Fitting a small helical binder to a bacterial nucleotidyltransferase domain

How does one short helix satisfy a surface that is greasy in the middle and charged around the rim? This site, on a bacterial polymerase beta nucleotidyltransferase domain-containing protein, mixes aliphatic side chains with carboxylates and exposed backbone. Covering the first can pay well, but burying the others without a partner has a cost. Every structure and every effect on binding described here is computed, with nothing measured.

The target sequence: MNPFGISAKSFRLLTEAFDRYPEVEEVLVFGSRAKGNFQTGSDIDLAIKGARCTLKTAIDIAGYLNEEIPIPYYTDVVYYEGLKNEDLKAHIDRVGKPLFTPTADSVPPRSSLSR

The starting binder, 65 residues long: MSPEERADVRRALRYTVRAYLRNYGITDPAEVWRAMERDGLQVYDREGRLATSVEDVREVLEELA

This is the structural model for those sequences.
């Protein structure tokens, strides 16, 4: 169980889902799960970040997470770079914690073949 | 439009309107509607016809309040 109260199975499904959207460079969790005062039925509040993200990116991800994958949580997705709701932006800046970053290029250096 | 398609349209509208509310704090249905048009995010039926109205946006905003 991660510190946000998300099961290992659900966390894997979330990260697989985020990988489907290459424009996403980072996902933060905010709200009660980031503050640690969540209840069992609390939503997962997510902020997506990325230079190529748009409001449509957030809409599409929310639909996919809530309608297409078998997690027992409702997710709320906002697009961080486009936020104009100042109270929400301040909250995310204060309490937001990293949930996901894409895997960095992991191709090993060819020098490992000297054996 | 079938009841199933109408439910799909409403679901899509709900995600879209929630995004405008959450990201921009917009609570005026006409303003959300205009922003959806500007951004190319209107909801269409399976035949490509505009499937929603500003009244539908108002109803969704009330549900989300």
């Amino acid at each position: 169980m991660n510190p946000f109260g998300i099961s290992a199975k659900s966390f894997r499904l979330l990260t697989e889902a985020f990988d489907r959207y290459p424009e996403v460079e980072e996902v933060l969790v905010f709200g009660s799960r980031a503050k640690g005062n969540f209840q069992t039925g609390s939503d997962i509040d997510l902020a997506i970040k990325g230079a190529r993200c748009t409001l449509k990116t957030a809409i599409d991800i929310a639909g996919y997470l809530n309608e297409e994958i078998p997690i027992p949580y409702y997710t709320d997705v906002v697009y961080y770079e486009g936020l104009k709701n100042e109270d929400l932006k301040a909250h995310i800046d204060r309490v937001g914690k990293p949930l996901f970053t894409p895997t960095a290029d992991s191709v090993p250096p060819r020098s490992s073949l000297s054996r | 439009m079938s009841p199933e398609e109408r439910a799909d349209v409403r679901r899509a509208l709900r995600y879209t309107v929630r995004a405008y509310l959450r990201n921009y704090g917009i609570t005026d249905p006409a303003e959300v509607w205009r922003a959806m048009e500007r951004d190319g995010l209107q909801v269409y039926d399976r035949e490509g016809r505009l499937a929603t109205s500003v009244e539908d946006v108002r109803e969704v905003l009330e549900e989300l309040a």

The binder presents mainly its first helix. Arg11 and Tyr15 meet target Glu67, while Thr16, Ala19 and Tyr20 cover target Leu55 and Ile59. Arg18 and Arg22 face target aspartates, and Asn23 bonds to target backbone. Each round makes swaps in the best binder so far, called the template.

Round 1 tries Leu21→Thr + Asn23→Phe + Tyr24→Asp + Leu41→Asp. Leu21 has no lasting contact, Asn23 hydrogen-bonds to the backbone of target Tyr79, Tyr24 lies against target Leu55 and Lys84, and loop residue Leu41 touches target Lys56. Computed binding goes down sharply, and no reliable complex emerges. Losing an amide and adding carboxylates in place of packing groups could both contribute.

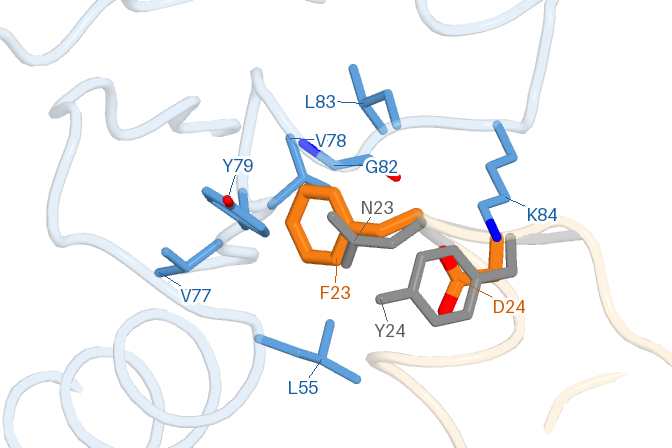
Asn23→Phe and Tyr24→Asp, overlaid on the template's pose near target Leu55, Tyr79 and Lys84, with old side chains gray, new ones orange and target residues blue. In every panel, a dashed line is a polar contact in that particular model; the description keeps to bonds found in a majority of the models.

Round 2 brings Arg11→Ser + Arg18→His + Tyr20→Trp + Tyr24→Lys. The arginines form salt bridges with target Glu67 and Asp76, respectively, and both tyrosines touch target Leu55. The set is predicted to be very harmful. The binder's placement becomes uncertain, perhaps because both acids lose their charged partners together.

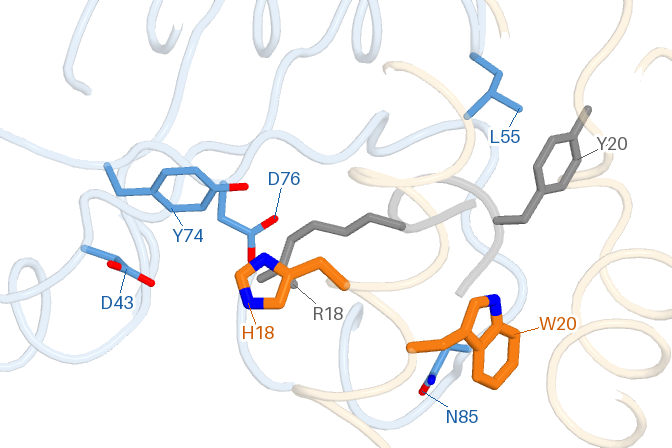
Arg18→His and Tyr20→Trp, with target Leu55, Tyr74 and Asp76.

Round 3 is Tyr15→Leu + Thr16→Ile + Arg18→Ala + Tyr24→Glu. Tyr15 spans target Ala62, Gly63, Asn66 and Glu67, hydrogen-bonding to the last. Thr16 touches target Ile59, Arg18 pairs with Asp76, and Tyr24 rests on Leu55 and Lys84. Computed binding falls a long way. Leu15 reaches only target Ala62 and Gly63, Ile16 keeps Ile59, Ala18 has no steady partner, and Glu24 keeps only Lys84. Lost polar bonds and thinner packing probably add up.

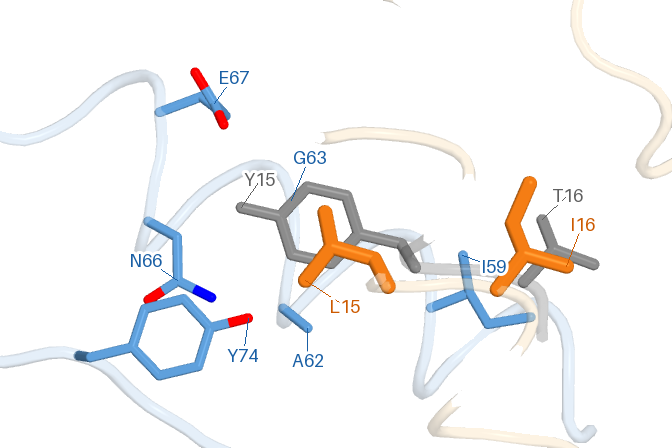
Tyr15→Leu and Thr16→Ile against target Ile59, Ala62, Gly63 and Glu67.

In round 4, Tyr15→Phe + Arg18→Gly removes the hydroxyl facing target Glu67 and the charge facing target Asp76. The predicted harm is large, with no dependable docking. Either missing bond might matter, and glycine may also loosen the helix.

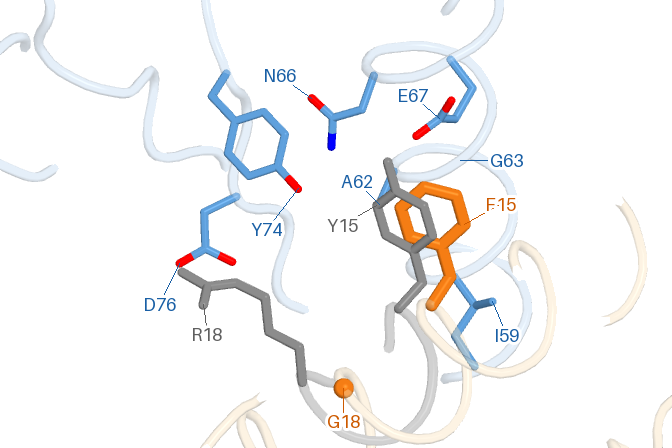
Tyr15→Phe and Arg18→Gly, with target Glu67 and Asp76.

Round 5 applies Arg11→Tyr + Arg18→Met to the residues that pair with target Glu67 and Asp76. Computed binding drops steeply. Tyr11 still leans on Glu67, but Met18 only grazes Asp76, and the binder's Arg22 loses its salt bridge to target Asp45. Bulk alone seems a poor answer to these acids.

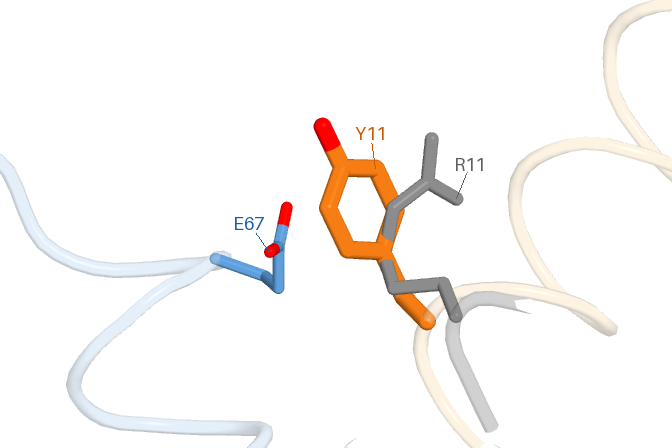
Arg11→Tyr beside target Glu67.

Round 6, Tyr15→Arg + Arg18→Ala, changes the ring lying along the target helix and the partner of target Asp76. This is predicted to be strongly harmful. Arg15 forms a salt bridge with target Glu67 but packs only against Gly63, and Ala18 makes no lasting contact. The new ion pair apparently cannot cover those losses.

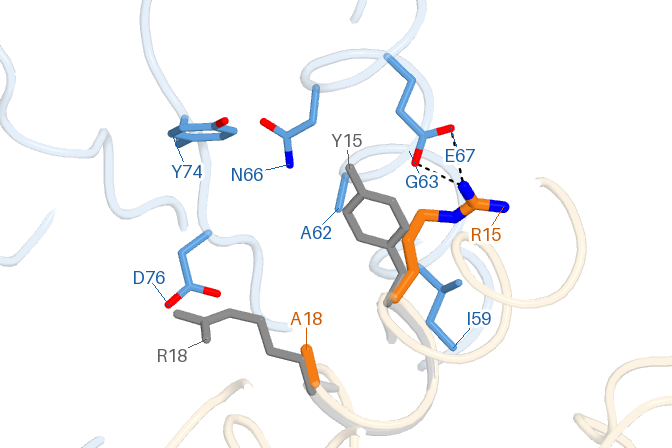
Tyr15→Arg and Arg18→Ala near target Gly63, Glu67 and Asp76.

Round 7 tests Tyr20→Phe + Asn23→Val. Tyr20 touches target Leu55, while Asn23 nestles among Leu55, Val78 and Leu83 and bonds to the Tyr79 backbone. Computed binding goes down. Phe20 keeps its contact, and Val23 fills the pocket but cannot make the side-chain hydrogen bond, which is the likelier cost.

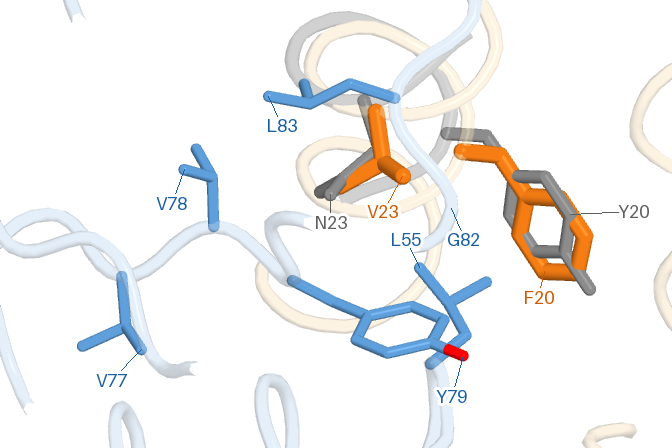
Asn23→Val and Tyr20→Phe, with target Leu55, Val78, Tyr79 and Leu83.

Round 8 combines Arg11→Lys + Arg18→Lys + Ala19→Ile + Tyr24→Leu. The arginines pair with target Glu67 and Asp76, Ala19 sits on target Leu55 and Ile59, and Tyr24 touches Leu55 and Lys84. The combination is predicted to be helpful, and all four swaps enter the template. The lysines preserve both salt bridges, Ile19 extends to target Ala58, and Leu24 keeps only Lys84. The binder's Arg22 gains target Val78, while Asn23 leaves Leu83. Fuller coverage of the greasy patch is a plausible reason, though no swap is tested alone.

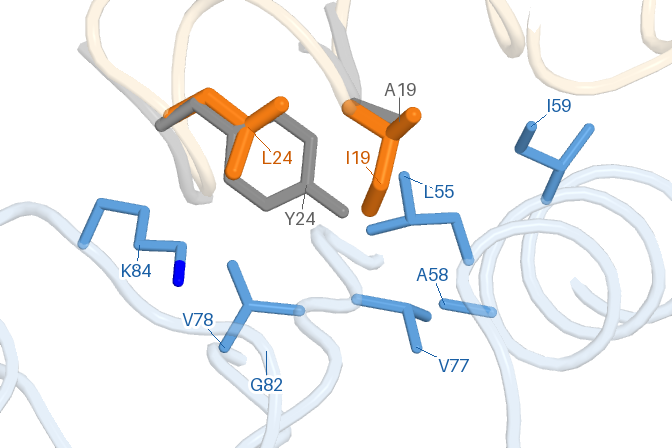
Ala19→Ile and Tyr24→Leu, with target Leu55, Ala58, Ile59 and Lys84.

Round 9 makes Lys11→Tyr + Tyr15→Ala + Asn23→Asp + Leu24→Ile. The first two residues hold target Glu67, Asn23 bonds to target Tyr79, and Leu24 touches target Lys84. Computed binding plunges, leaving no trustworthy arrangement to inspect. Polar anchors at both ends of the interface change together, which may be why.

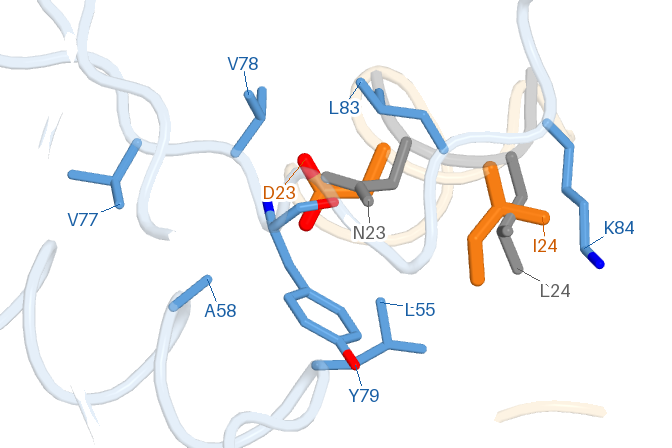
Asn23→Asp and Leu24→Ile, overlaid on the template's pose near target Tyr79 and Lys84.

Round 10 uses Tyr15→Phe + Thr16→Phe + Leu24→Gln + Leu41→Val, at positions touching target Glu67, Ile59, Lys84 and Lys56, respectively. These swaps are predicted to be very harmful, and the binder finds no convincing position. The missing hydroxyl at 15 and crowding at 16 are both candidates.

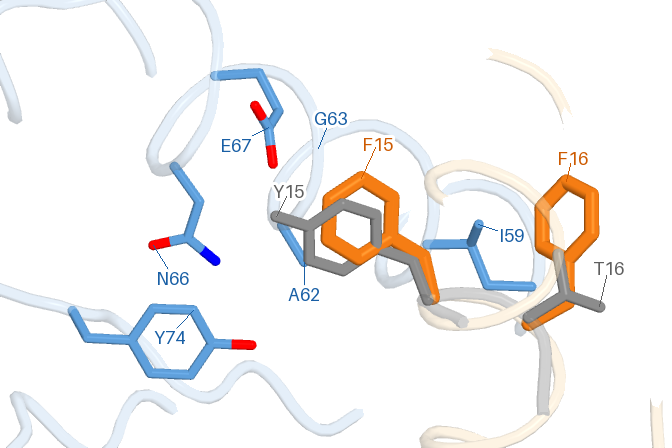
Tyr15→Phe and Thr16→Phe, overlaid on the template's pose near target Ile59 and Glu67.

Round 11 pairs Ile19→Val + Asn23→Asp. Ile19 covers target Leu55, Ala58 and Ile59, and Asn23 bonds to the Tyr79 backbone. Computed binding goes far down. Val19 loses Ala58, Asp23 loses the Tyr79 bond, and the binder's Arg22 slips off target Val78. Aspartate has asparagine's shape but no side-chain hydrogen to donate, so it probably suits this snug pocket poorly.

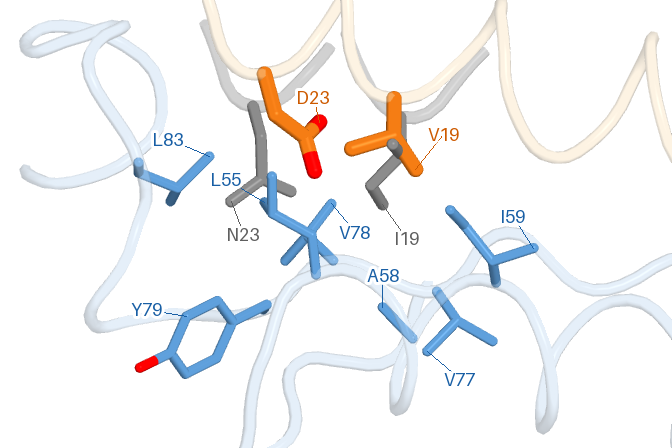
Asn23→Asp and Ile19→Val, with target Leu55, Ala58, Ile59 and Tyr79.

Round 12 is Tyr15→Arg + Asp39→Ala. Tyr15 covers the stretch around target Gly63 and Glu67, while Asp39, on the binder's second helix, just brushes target Leu55. The prediction is again one of large harm. Ala39 skims target Lys56. Arg15 pairs with Glu67, but the binder's Lys11 loses that acid, suggesting that the new salt bridge merely displaces an old one.

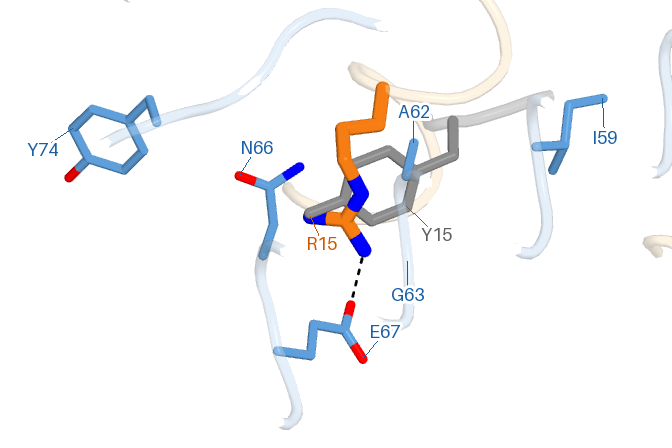
Tyr15→Arg beside target Ala62, Asn66 and Glu67.

Round 13 tries Lys18→Asn + Leu21→Ile. Lys18 has a salt bridge to target Asp76, and Leu21 has no regular partner. Computed binding goes up, and both swaps join the template. Asn18 hydrogen-bonds to Asp76, and Ile21 lightly touches target Asn85. The binder's Arg22 gains target Leu88 and Asn23 gains a bond to the target Gly82 backbone, although Ile19 leaves Leu55. A neutral donor appears sufficient at 18, and the helix may settle better against the target loop.

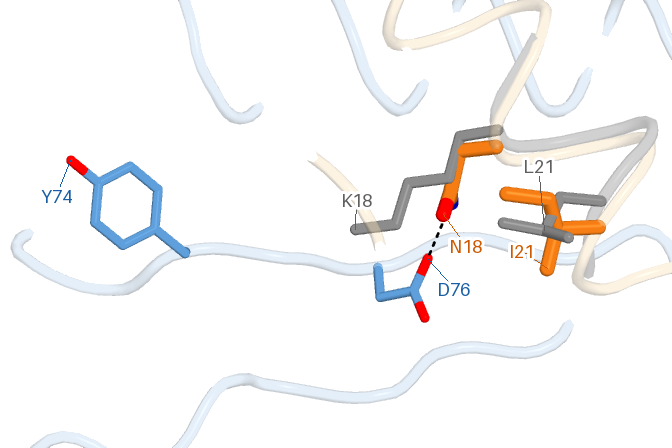
Lys18→Asn and Leu21→Ile, with target Tyr74 and Asp76.

Round 14 makes Arg22→Asn + Asn23→Thr. Arg22 bridges target Asp45 and Asp76 and lies against Val78 and Leu88, while Asn23 bonds to the backbone of Tyr79 and Gly82. The pair is predicted to be severely harmful. Asn22 retains only a hydrogen bond to Asp76, and Thr23 keeps the Tyr79 bond but loses the one to Gly82. Shorter side chains probably cannot span this network.

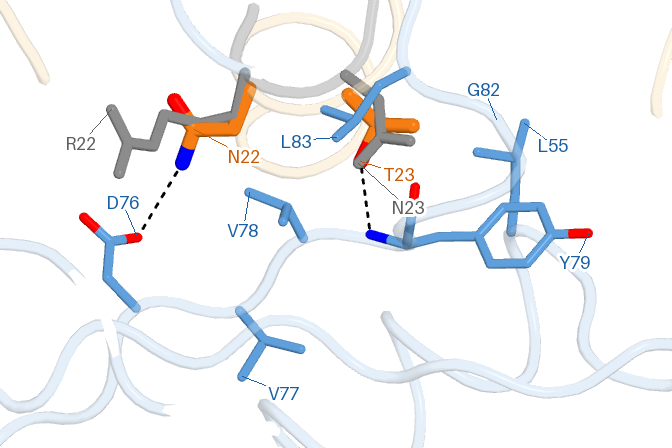
Asn23→Thr and Arg22→Asn, with target Asp76, Tyr79 and Gly82.

Round 15 brings Tyr15→Glu + Ile19→Thr + Tyr20→Ile + Arg22→Lys. These residues contact, in order, target Glu67, Ala58 and Ile59, Leu55, and the two aspartates. Computed binding falls heavily. Glu15 hydrogen-bonds to target Asn66 and Tyr74 but sits near the like charge of Glu67. Thr19 keeps its neighbors, Ile20 hardly reaches Leu55, and Lys22 holds Asp76 without Asp45. Repulsion and lost contacts likely share the blame.

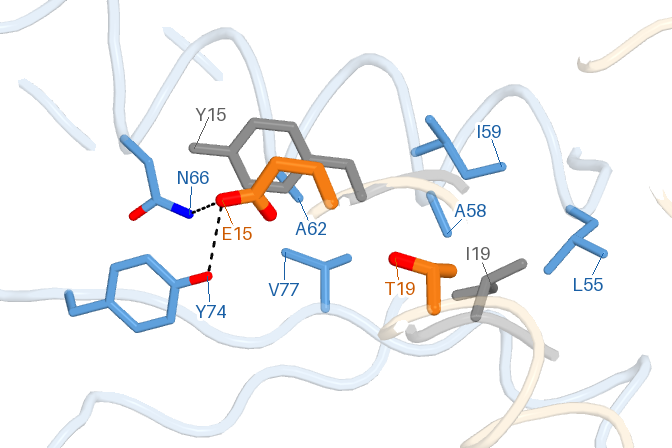
Tyr15→Glu and Ile19→Thr, with target Ala58, Ile59, Asn66 and Tyr74.

Round 16 tests Asp8→Arg + Asn23→Gln. Asp8 has no stable target contact, and Asn23 bonds to the backbone of target Tyr79 and Gly82. This is predicted to be very harmful. Arg8 finds no partner either. Gln23 keeps the Tyr79 bond but not the Gly82 bond, and the binder's Arg22 loses target Leu88. The longer amide may fit less well, though these modest shifts do not fully explain so large a drop.

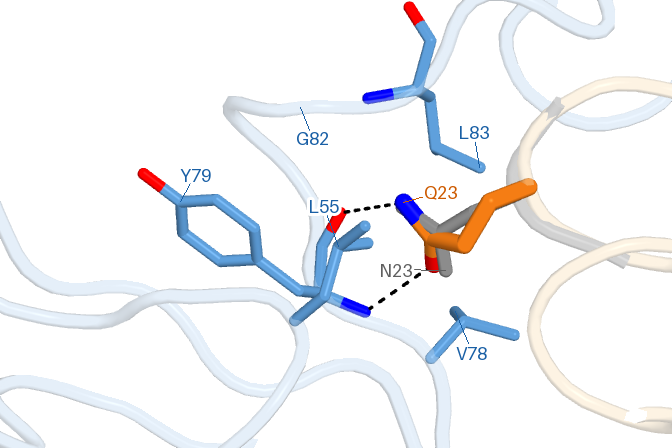
Asn23→Gln among target Leu55, Tyr79, Gly82 and Leu83.

The best design is the round 13 template, which has a confidently modelled interface and is predicted to bind better than the start. It carries Arg11→Lys + Arg18→Asn + Ala19→Ile + Leu21→Ile + Tyr24→Leu.

Its sequence: MSPEERADVRKALRYTVNIYIRNLGITDPAEVWRAMERDGLQVYDREGRLATSVEDVREVLEELA

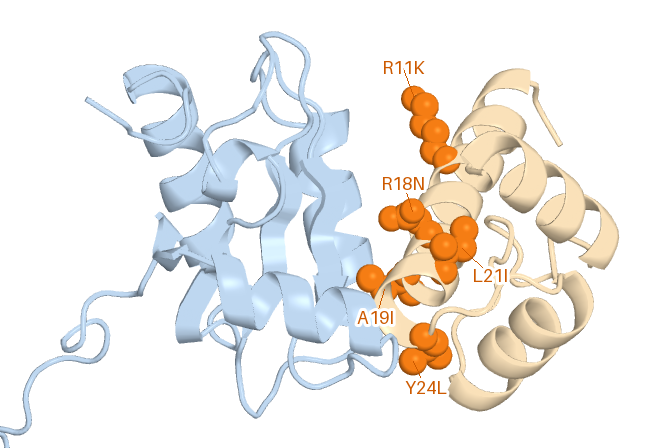
The whole final complex, with the target pale blue, the binder pale orange and side chains that differ from the start as orange spheres.

Because the swaps always come in groups, the lessons are inferences. The predictions favor a helix with polar anchors around a hydrophobic middle. At one end, they favor a positive charge at binder position 11 and tyrosine at 15, whose ring covers the target helix while its hydroxyl meets Glu67. In the middle, isoleucine at 19 covers target Ala58 and Ile59, flanked by Thr16 and Tyr20. Position 18 suits a hydrogen-bond donor for target Asp76, and it need not be charged. At the other end, they favor arginine at 22 to reach target Asp45 and Asp76, and asparagine at 23 to fit the target backbone, with leucine acceptable at 24. They disfavor sets that replace Tyr15, Arg22 or Asn23, even with close relatives, leave a nonpolar residue facing target Asp76, or put an acid beside target Glu67.